# Mutating a nanobody against a Luteimonas condensation domain-containing protein

The target was a condensation domain-containing protein from Luteimonas, and the sequence used may represent just one of its domains.

Target sequence: MPAGERGRTRDLQRALRGYLSRHPGAADGIAGIRLWWLPAHLQGVGDRELRGALDDLVGRHEMQRTALIDGSELYASLATVAPVLHRHAQVRPTHH

The binder was a nanobody (VHH) of 112 residues.

Starting design: EVQLVESGGGLVQAGGSLRLSCVASGISFNLDYMAWYRQPPGNERDWVATIIGSTIKYADSVKGRFTVSRDNAKNTLYLQMNSLEPEDTATYYCWDLPDGIWGQGTLVTVSS

Structure prediction before any mutation:
């Protein structure tokens, strides 16, 4: 694995942890995290790389991930209250 | 697609109040999945509030002073800002979480 990619993943995760420690109630999707959470020098990272860093934090139980109705995903810290999705106008039976 | 227009910014003295509006339009808009962010003069962008369904979370710096509300009939999200401080000076943006869309922002200036 290239050392630059591994170092960039650590920089991403440090920035993400820092942001959520200052903003424990924040939640957003990939686009919002890139735009609003990351410092400018990290905003150029691709969606796949950013998603990988976020999903690793989810797997480490440092963040949580929740799906929205359109299949997009929200990420938040494991702060005192987890994000809850309510589909008040679009209750849909789940089956396969 | 969702389009967002923020308004209601202006100059206000410390201790004052303003109400910001975010009018949403488009094929799919859902005021249940929104956020407010602000960008003070400088480089840091600040989270203000997140709306996910019936849950609304606020940044510690604004908790108790700012209140989010919405009027679904008007497709409008509101940010009521009370007890404003000079540190609240920023351009305020509403943000649509599902589509990742923002408006041009509305400038709030709080003078001492």

The site on the target took in helical residues such as Tyr19, Leu35, Trp36 and His88, a loop running from His23 to Asp28, and strand residues Leu68 and Leu74, with Asp70 in a loop between them. Numbering is sequential along each chain and follows no antibody scheme.

All structures and binding effects here were computed, not measured, and may be mistaken. Each candidate was made from the best design so far and compared with it.

## Y33L + I52Y

Combining Y33L in CDR1 with I52Y in CDR2 gave a large predicted loss. The binder's Tyr33 had rested against target Leu68 and hydrogen-bonded to the backbone of His86, while its Ile52 lay against target Leu74 and Pro83. The candidate could not be placed reliably. Leucine lacks tyrosine's hydroxyl, and a ring at 52 needs more room, but either change could have been responsible.

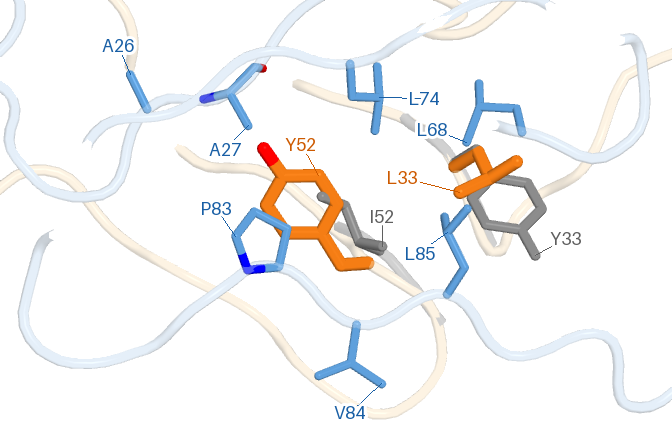
Y33L + I52Y laid onto the earlier pose near target Leu68, Leu74 and Pro83, with old side chains gray, new ones orange and target residues blue. Each close-up shows one of several predicted models, with close polar atoms joined by dashes; the text counts only contacts that most of the models share.

## K57L

With K57L in CDR2, the nanobody was more likely to bind, by the model. Lys57 had only grazed target Gly25 and Val81, and leucine was similarly peripheral, near Gly25, Ala27 and Thr80. The pose shifted, however. Binder Thr50 gained a hydrogen bond to the backbone of target Ala27, Tyr37 settled against target Trp37, and Arg45 traded a bond to target Leu38 for one to Tyr19. Binder Pro98 left target Leu68, and Trp95 lost its packing with Asp28 but kept the hydrogen bond. The gain may have come from this resettling, and K57L was carried forward.

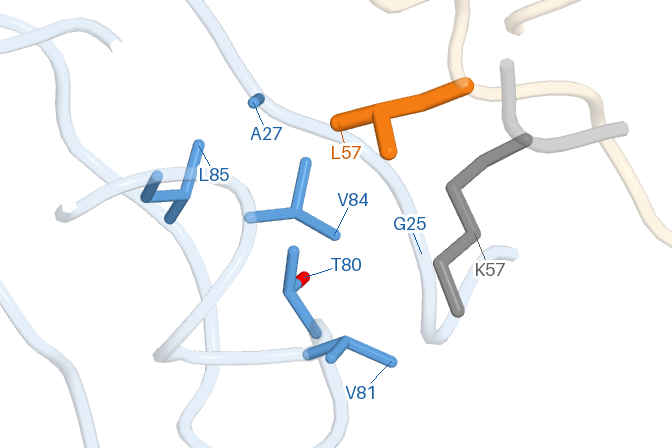
K57L beside target Gly25, Ala27, Thr80 and Val81.

## W95Y

The modelled interface deteriorated sharply with W95Y in CDR3. The binder's Trp95 had hydrogen-bonded to target Asp28 while lying across Ala31, Gly32, Leu35 and Trp36. With tyrosine, no dependable pose emerged. Although also aromatic and able to donate a hydrogen bond, tyrosine has a smaller ring and a differently placed donor, so it probably could not do both jobs.

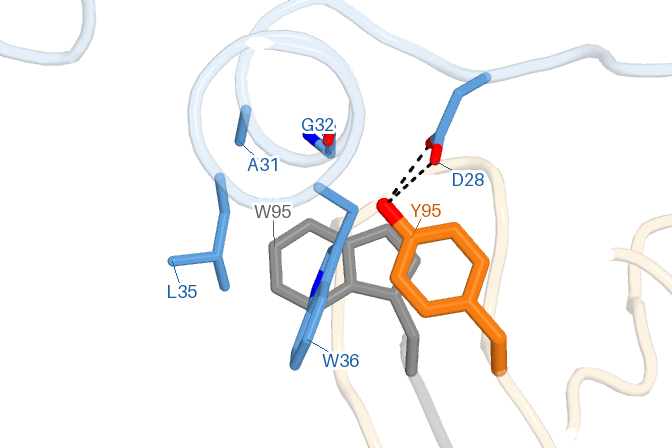
W95Y with target Asp28, Ala31, Gly32, Leu35 and Trp36.

## T55H + W95L

T55H + W95L made binding far less likely, by the model. Binder Thr55 had touched target Val84, Trp95 had held its helical patch and Asp28, and the new complex was too uncertain to read. Leucine offers neither a broad ring nor a hydrogen-bond donor, which makes it the likelier cause, though the histidine was not tested separately.

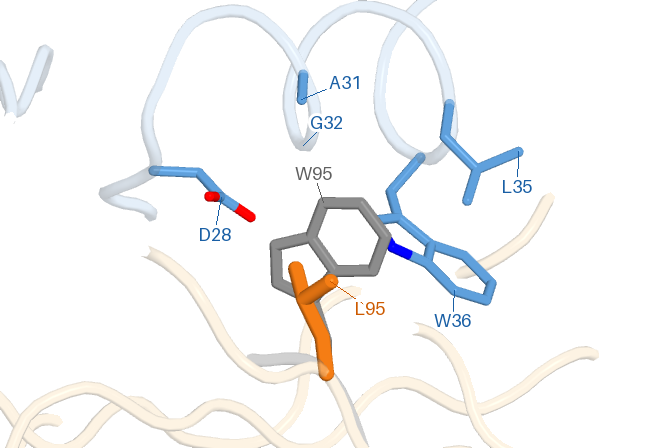
W95L laid onto the earlier pose, near target Asp28, Leu35 and Trp36.

## T50F

A large predicted loss followed T50F in CDR2. Phenylalanine made nonpolar contact with target Ala27 and Leu74, and binder Glu44 picked up a hydrogen bond to target His23, but the threonine's bond to the Ala27 backbone was gone. A small polar side chain apparently suited this spot better than added hydrophobic bulk.

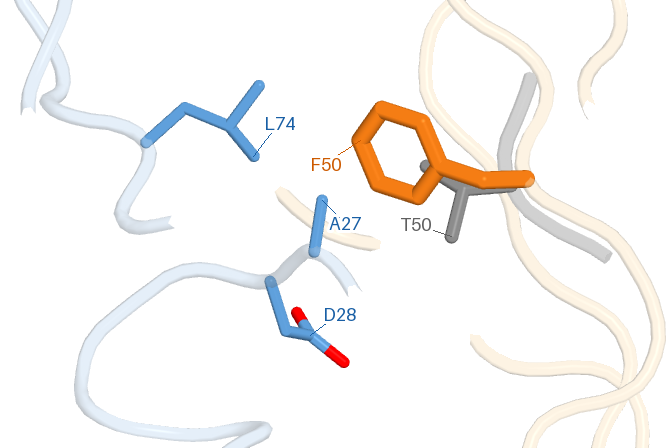
T50F among target Ala27, Asp28 and Leu74.

## S54I + L97Y

The modelled interface improved with S54I in CDR2 and L97Y in CDR3. Ser54 had made no lasting contact, and isoleucine merely brushed target His88. Leu97 had been sitting against the charged target Asp28, whereas tyrosine lay against Leu68 and Leu74. An aromatic ring on these strand leucines is a plausible source of the gain, but the mutations arrived together and neither can take sole credit. Both were kept.

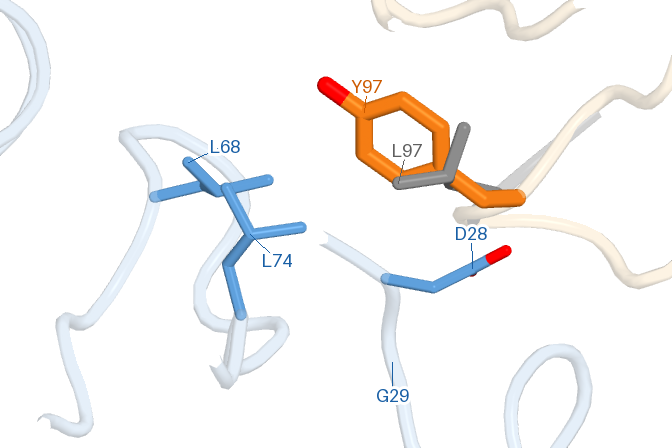
L97Y with target Asp28, Leu68 and Leu74.

## T50E

T50E left the nanobody much less likely to bind, by the model. Threonine had been bonded to the backbone of target Ala27, and the glutamate candidate found no trustworthy position. Glutamate is longer, cannot donate a hydrogen bond when charged, and would bring negative charge near target Asp28, any of which could have hurt.

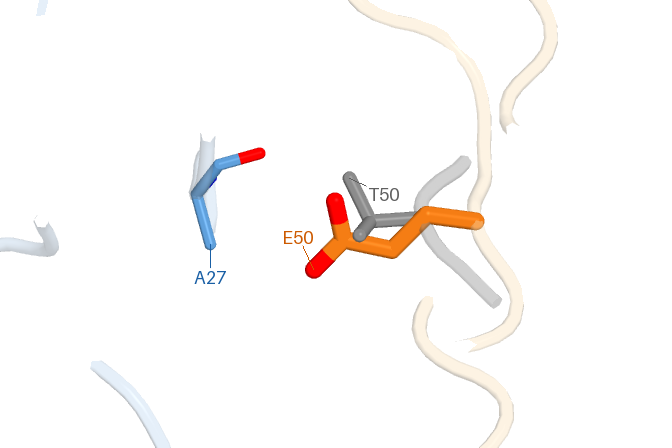
T50E laid onto the earlier pose beside target Ala27.

## T50Y + I54T

Pairing T50Y with I54T produced a large predicted loss. The binder's placement became uncertain, leaving nothing to compare with Thr50's bond to target Ala27 or Ile54's slight touch on His88. Tyrosine carries its hydroxyl much farther out than threonine does. Poor tolerance of size at 50 would fit the phenylalanine and glutamate results too, although I54T may have contributed.

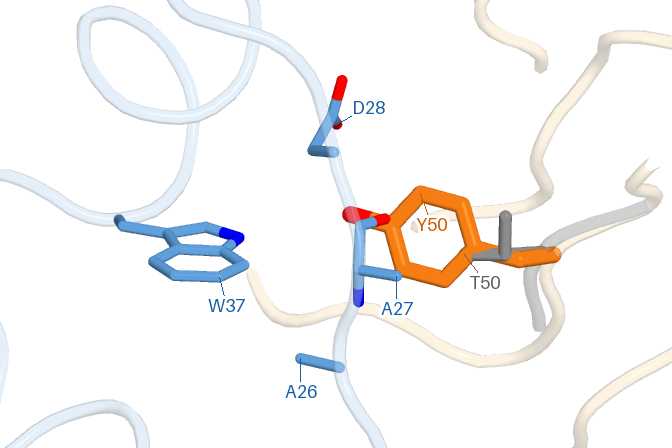
T50Y laid onto the earlier pose, near target Ala26, Ala27, Asp28 and Trp37.

## I52F

I52F brought a predicted loss. Binder Ile52 had contacted target Leu74 and His88, with a backbone hydrogen bond to the latter. Phenylalanine reached Leu68, Leu74, Leu85 and Ala89, and binder Ile54 closed in on His88, but the hydrogen bond disappeared. The ring may have nudged CDR2 out of place, so wider contact did not mean a better fit.

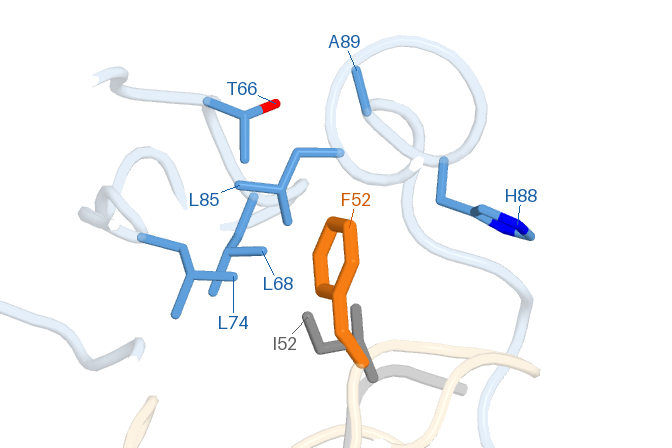
I52F among target Leu68, Leu74, Leu85, His88 and Ala89.

## W95K

With W95K, the modelled interface deteriorated greatly. Lysine formed a salt bridge with target Asp28 and still touched Trp36, but it gave up the tryptophan's contacts with Ala31, Gly32 and Leu35. Satisfying the aspartate was evidently not enough, presumably because a thin, flexible chain cannot cover the helix as a flat ring does.

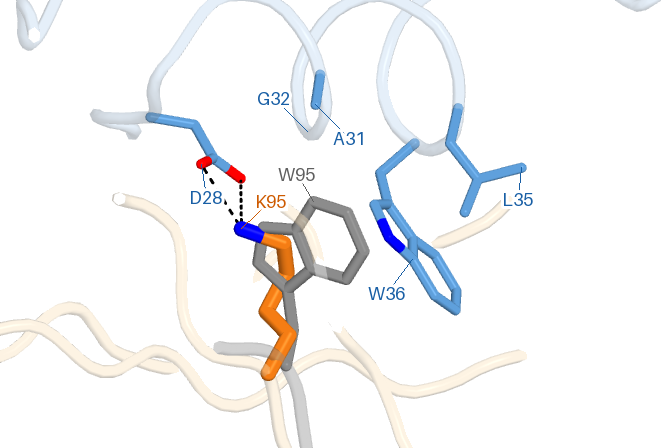
W95K facing target Asp28, Ala31, Gly32, Leu35 and Trp36.

## G53L + W95I

The candidate carrying G53L + W95I was far less likely to bind, by the model. Binder Gly53 had scarcely reached target His88, and leucine added contact with both Ile69 and His88. Isoleucine at 95, however, kept only target Trp36, losing the rest of the patch and the Asp28 bond. That fits the other replacements of Trp95, though the effect of G53L alone remained unknown.

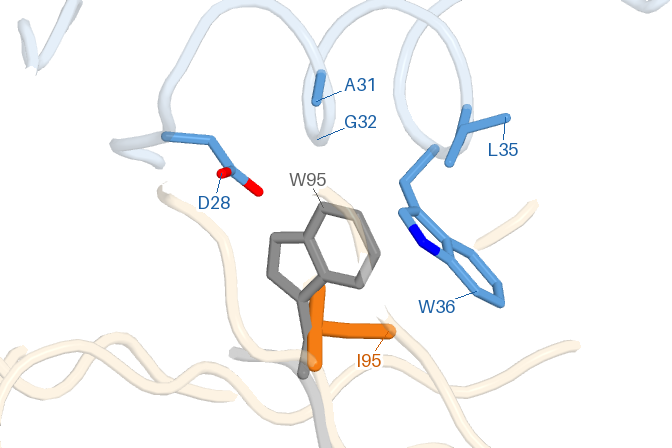
W95I with target Asp28, Ala31, Gly32, Leu35 and Trp36.

## Y97N

The result of Y97N was a large predicted loss. The binder's tyrosine had covered target Leu68 and Leu74, and with asparagine the model could not settle on a complex. A short polar amide is a poor partner for leucines, which suggests that this position needed nonpolar surface.

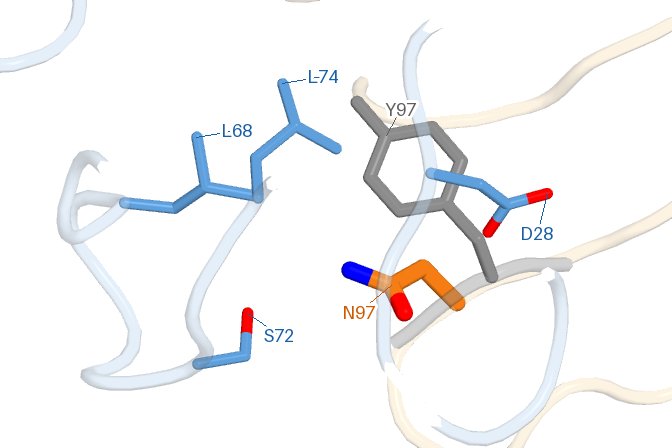
Y97N laid onto the earlier pose, near target Leu68, Ser72 and Leu74.

## Y33R

Y33R made the nanobody more likely to bind, by the model. By this stage binder Tyr33 had only a glancing contact with target Ile69. Arginine lay along Leu68 and Asp70 and formed a salt bridge with Asp70. Its hydrocarbon stem and positive tip seem well matched to a leucine next to an acid. This candidate became the best design so far.

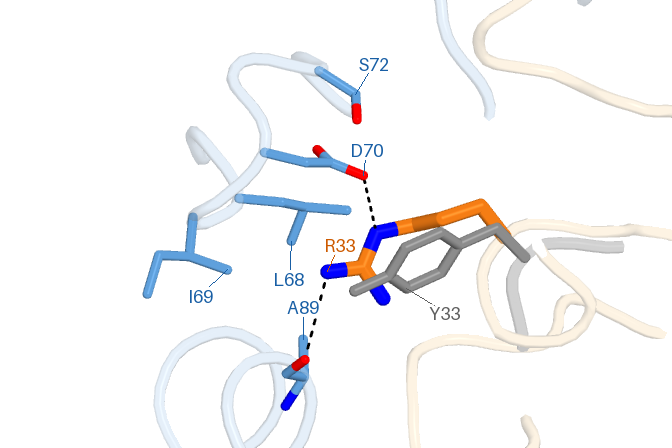
Y33R beside target Leu68, Ile69 and Asp70.

## Y97E

Y97E caused the modelled interface to deteriorate severely. Binder Tyr97 had been resting on target Leu74, and the glutamate version had no convincing pose. As with asparagine, the loss of nonpolar surface is a likely reason, and the nearby target Asp28 may also have repelled the new charge.

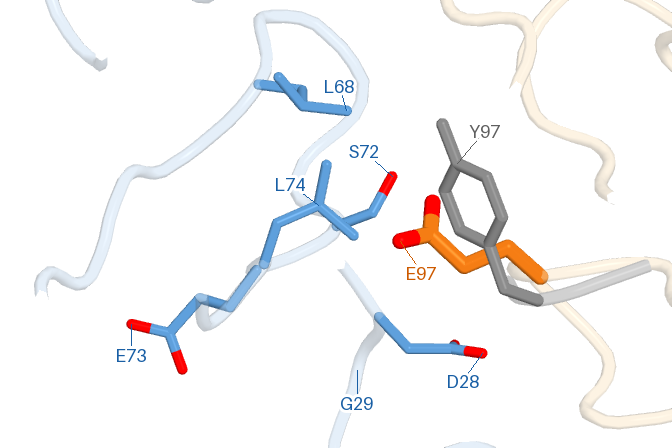
Y97E laid onto the earlier pose, near target Asp28, Leu68, Glu73 and Leu74.

## I52Q

Binding became much less likely, by the model, with I52Q. Glutamine touched the same target residues as isoleucine, Leu68 and Leu74. Binder Arg33 lost contact with Leu68, while Tyr37, Thr50 and Tyr97 gained contacts with target Asp28, Ala27 and Leu68, respectively. These changes hardly explain so large a loss, but burying a polar amide against leucines may have been costly.

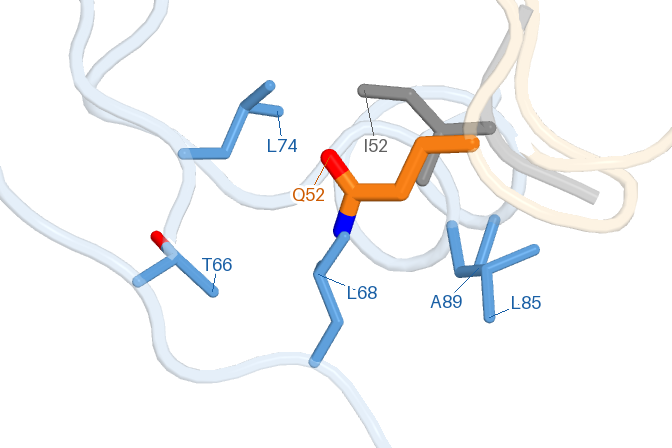
I52Q among target Leu68, Leu74 and Leu85.

## T55F

T55F left the predicted binding essentially unchanged. Binder Thr55 had leaned on target His88, and phenylalanine lay against Pro83 and Val84 instead. One contact patch seems to have been exchanged for another of similar value, and the best design so far kept its threonine.

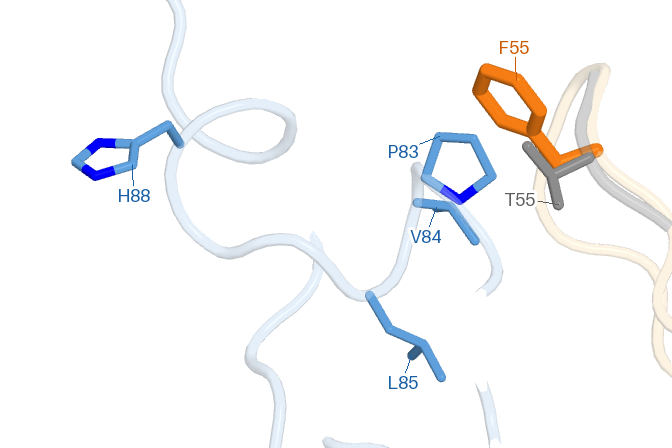
T55F near target Pro83, Val84 and His88.

## R33Y + G53S

R33Y + G53S led to a large predicted loss. The restored tyrosine made no stable contact, so the salt bridge to target Asp70 and the contact with Leu68 both vanished, and binder Ile52 also lost Leu68. Serine at 53 only skimmed target His88, as glycine had. Removing the arginine was the probable cause, given its earlier benefit as a single mutation.

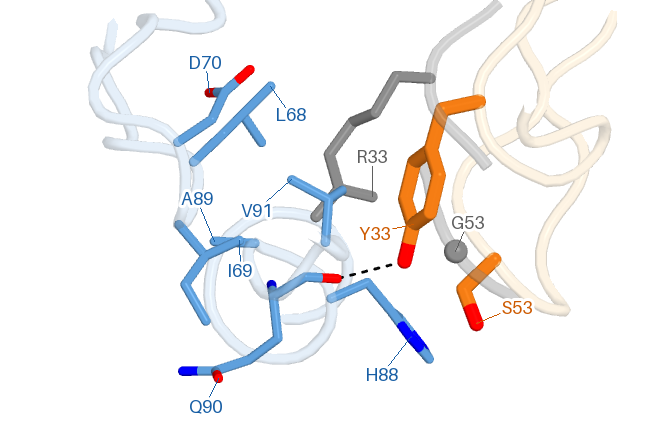
R33Y + G53S with target Leu68, Ile69, Asp70 and His88.

## G53S + P98L

The modelled interface held about level with G53S + P98L. Binder position 53 again stayed at the fringe of target His88. Pro98 had lightly touched target Ser72, and leucine did little more, brushing Asp70 and Ser72. Neither mutation was kept, but the apparent tolerance of serine supported blaming R33Y for the previous loss.

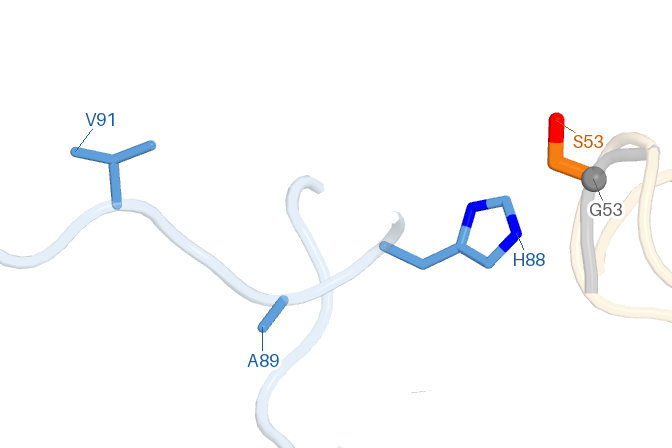
G53S near target His88, Ala89 and Val91.

## The final design

The best design overall carried Y33R, S54I, K57L and L97Y. It was far more likely to bind than the starting design, by the model, and its interface was predicted with confidence.

Final design: EVQLVESGGGLVQAGGSLRLSCVASGISFNLDRMAWYRQPPGNERDWVATIIGITILYADSVKGRFTVSRDNAKNTLYLQMNSLEPEDTATYYCWDYPDGIWGQGTLVTVSS

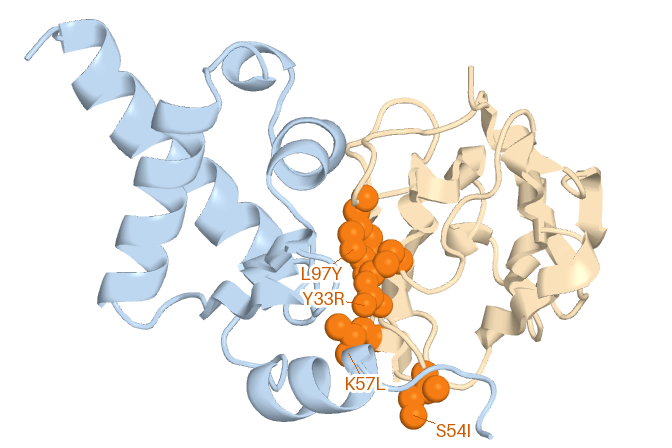
The whole final complex, with the target pale blue, the binder pale orange and the side chains that differ from the start as orange spheres.

## What this target wants from a binder

The predictions favor tryptophan at binder position 95, where it covers the target helix from Ala31 to Trp36 and bonds to Asp28. Framework residues surround this anchor: binder Tyr37, Arg45, Tyr93 and Trp102 meet target Trp36, Trp47 lies against Tyr19 and the following loop, and Glu44 pairs with target Arg22. These framework positions were never mutated, so their importance is inferred from contacts alone.

Toward the target's Leu68 and Leu74, the model prefers nonpolar surface of the right shape, with isoleucine at binder position 52 and tyrosine at 97. It also favors arginine at 33 to pair with target Asp70, and a small threonine at 50 to bond with the Ala27 backbone. Leucine at 57 was preferred to lysine, perhaps through its effect on the pose, while binder positions 53, 55 and 98 appeared more forgiving.

The changes to avoid, on these predictions, are replacing Trp95, enlarging or charging position 50, putting a ring or an amide at 52, placing a short polar or acidic side chain at 97, and giving up the salt bridge at 33.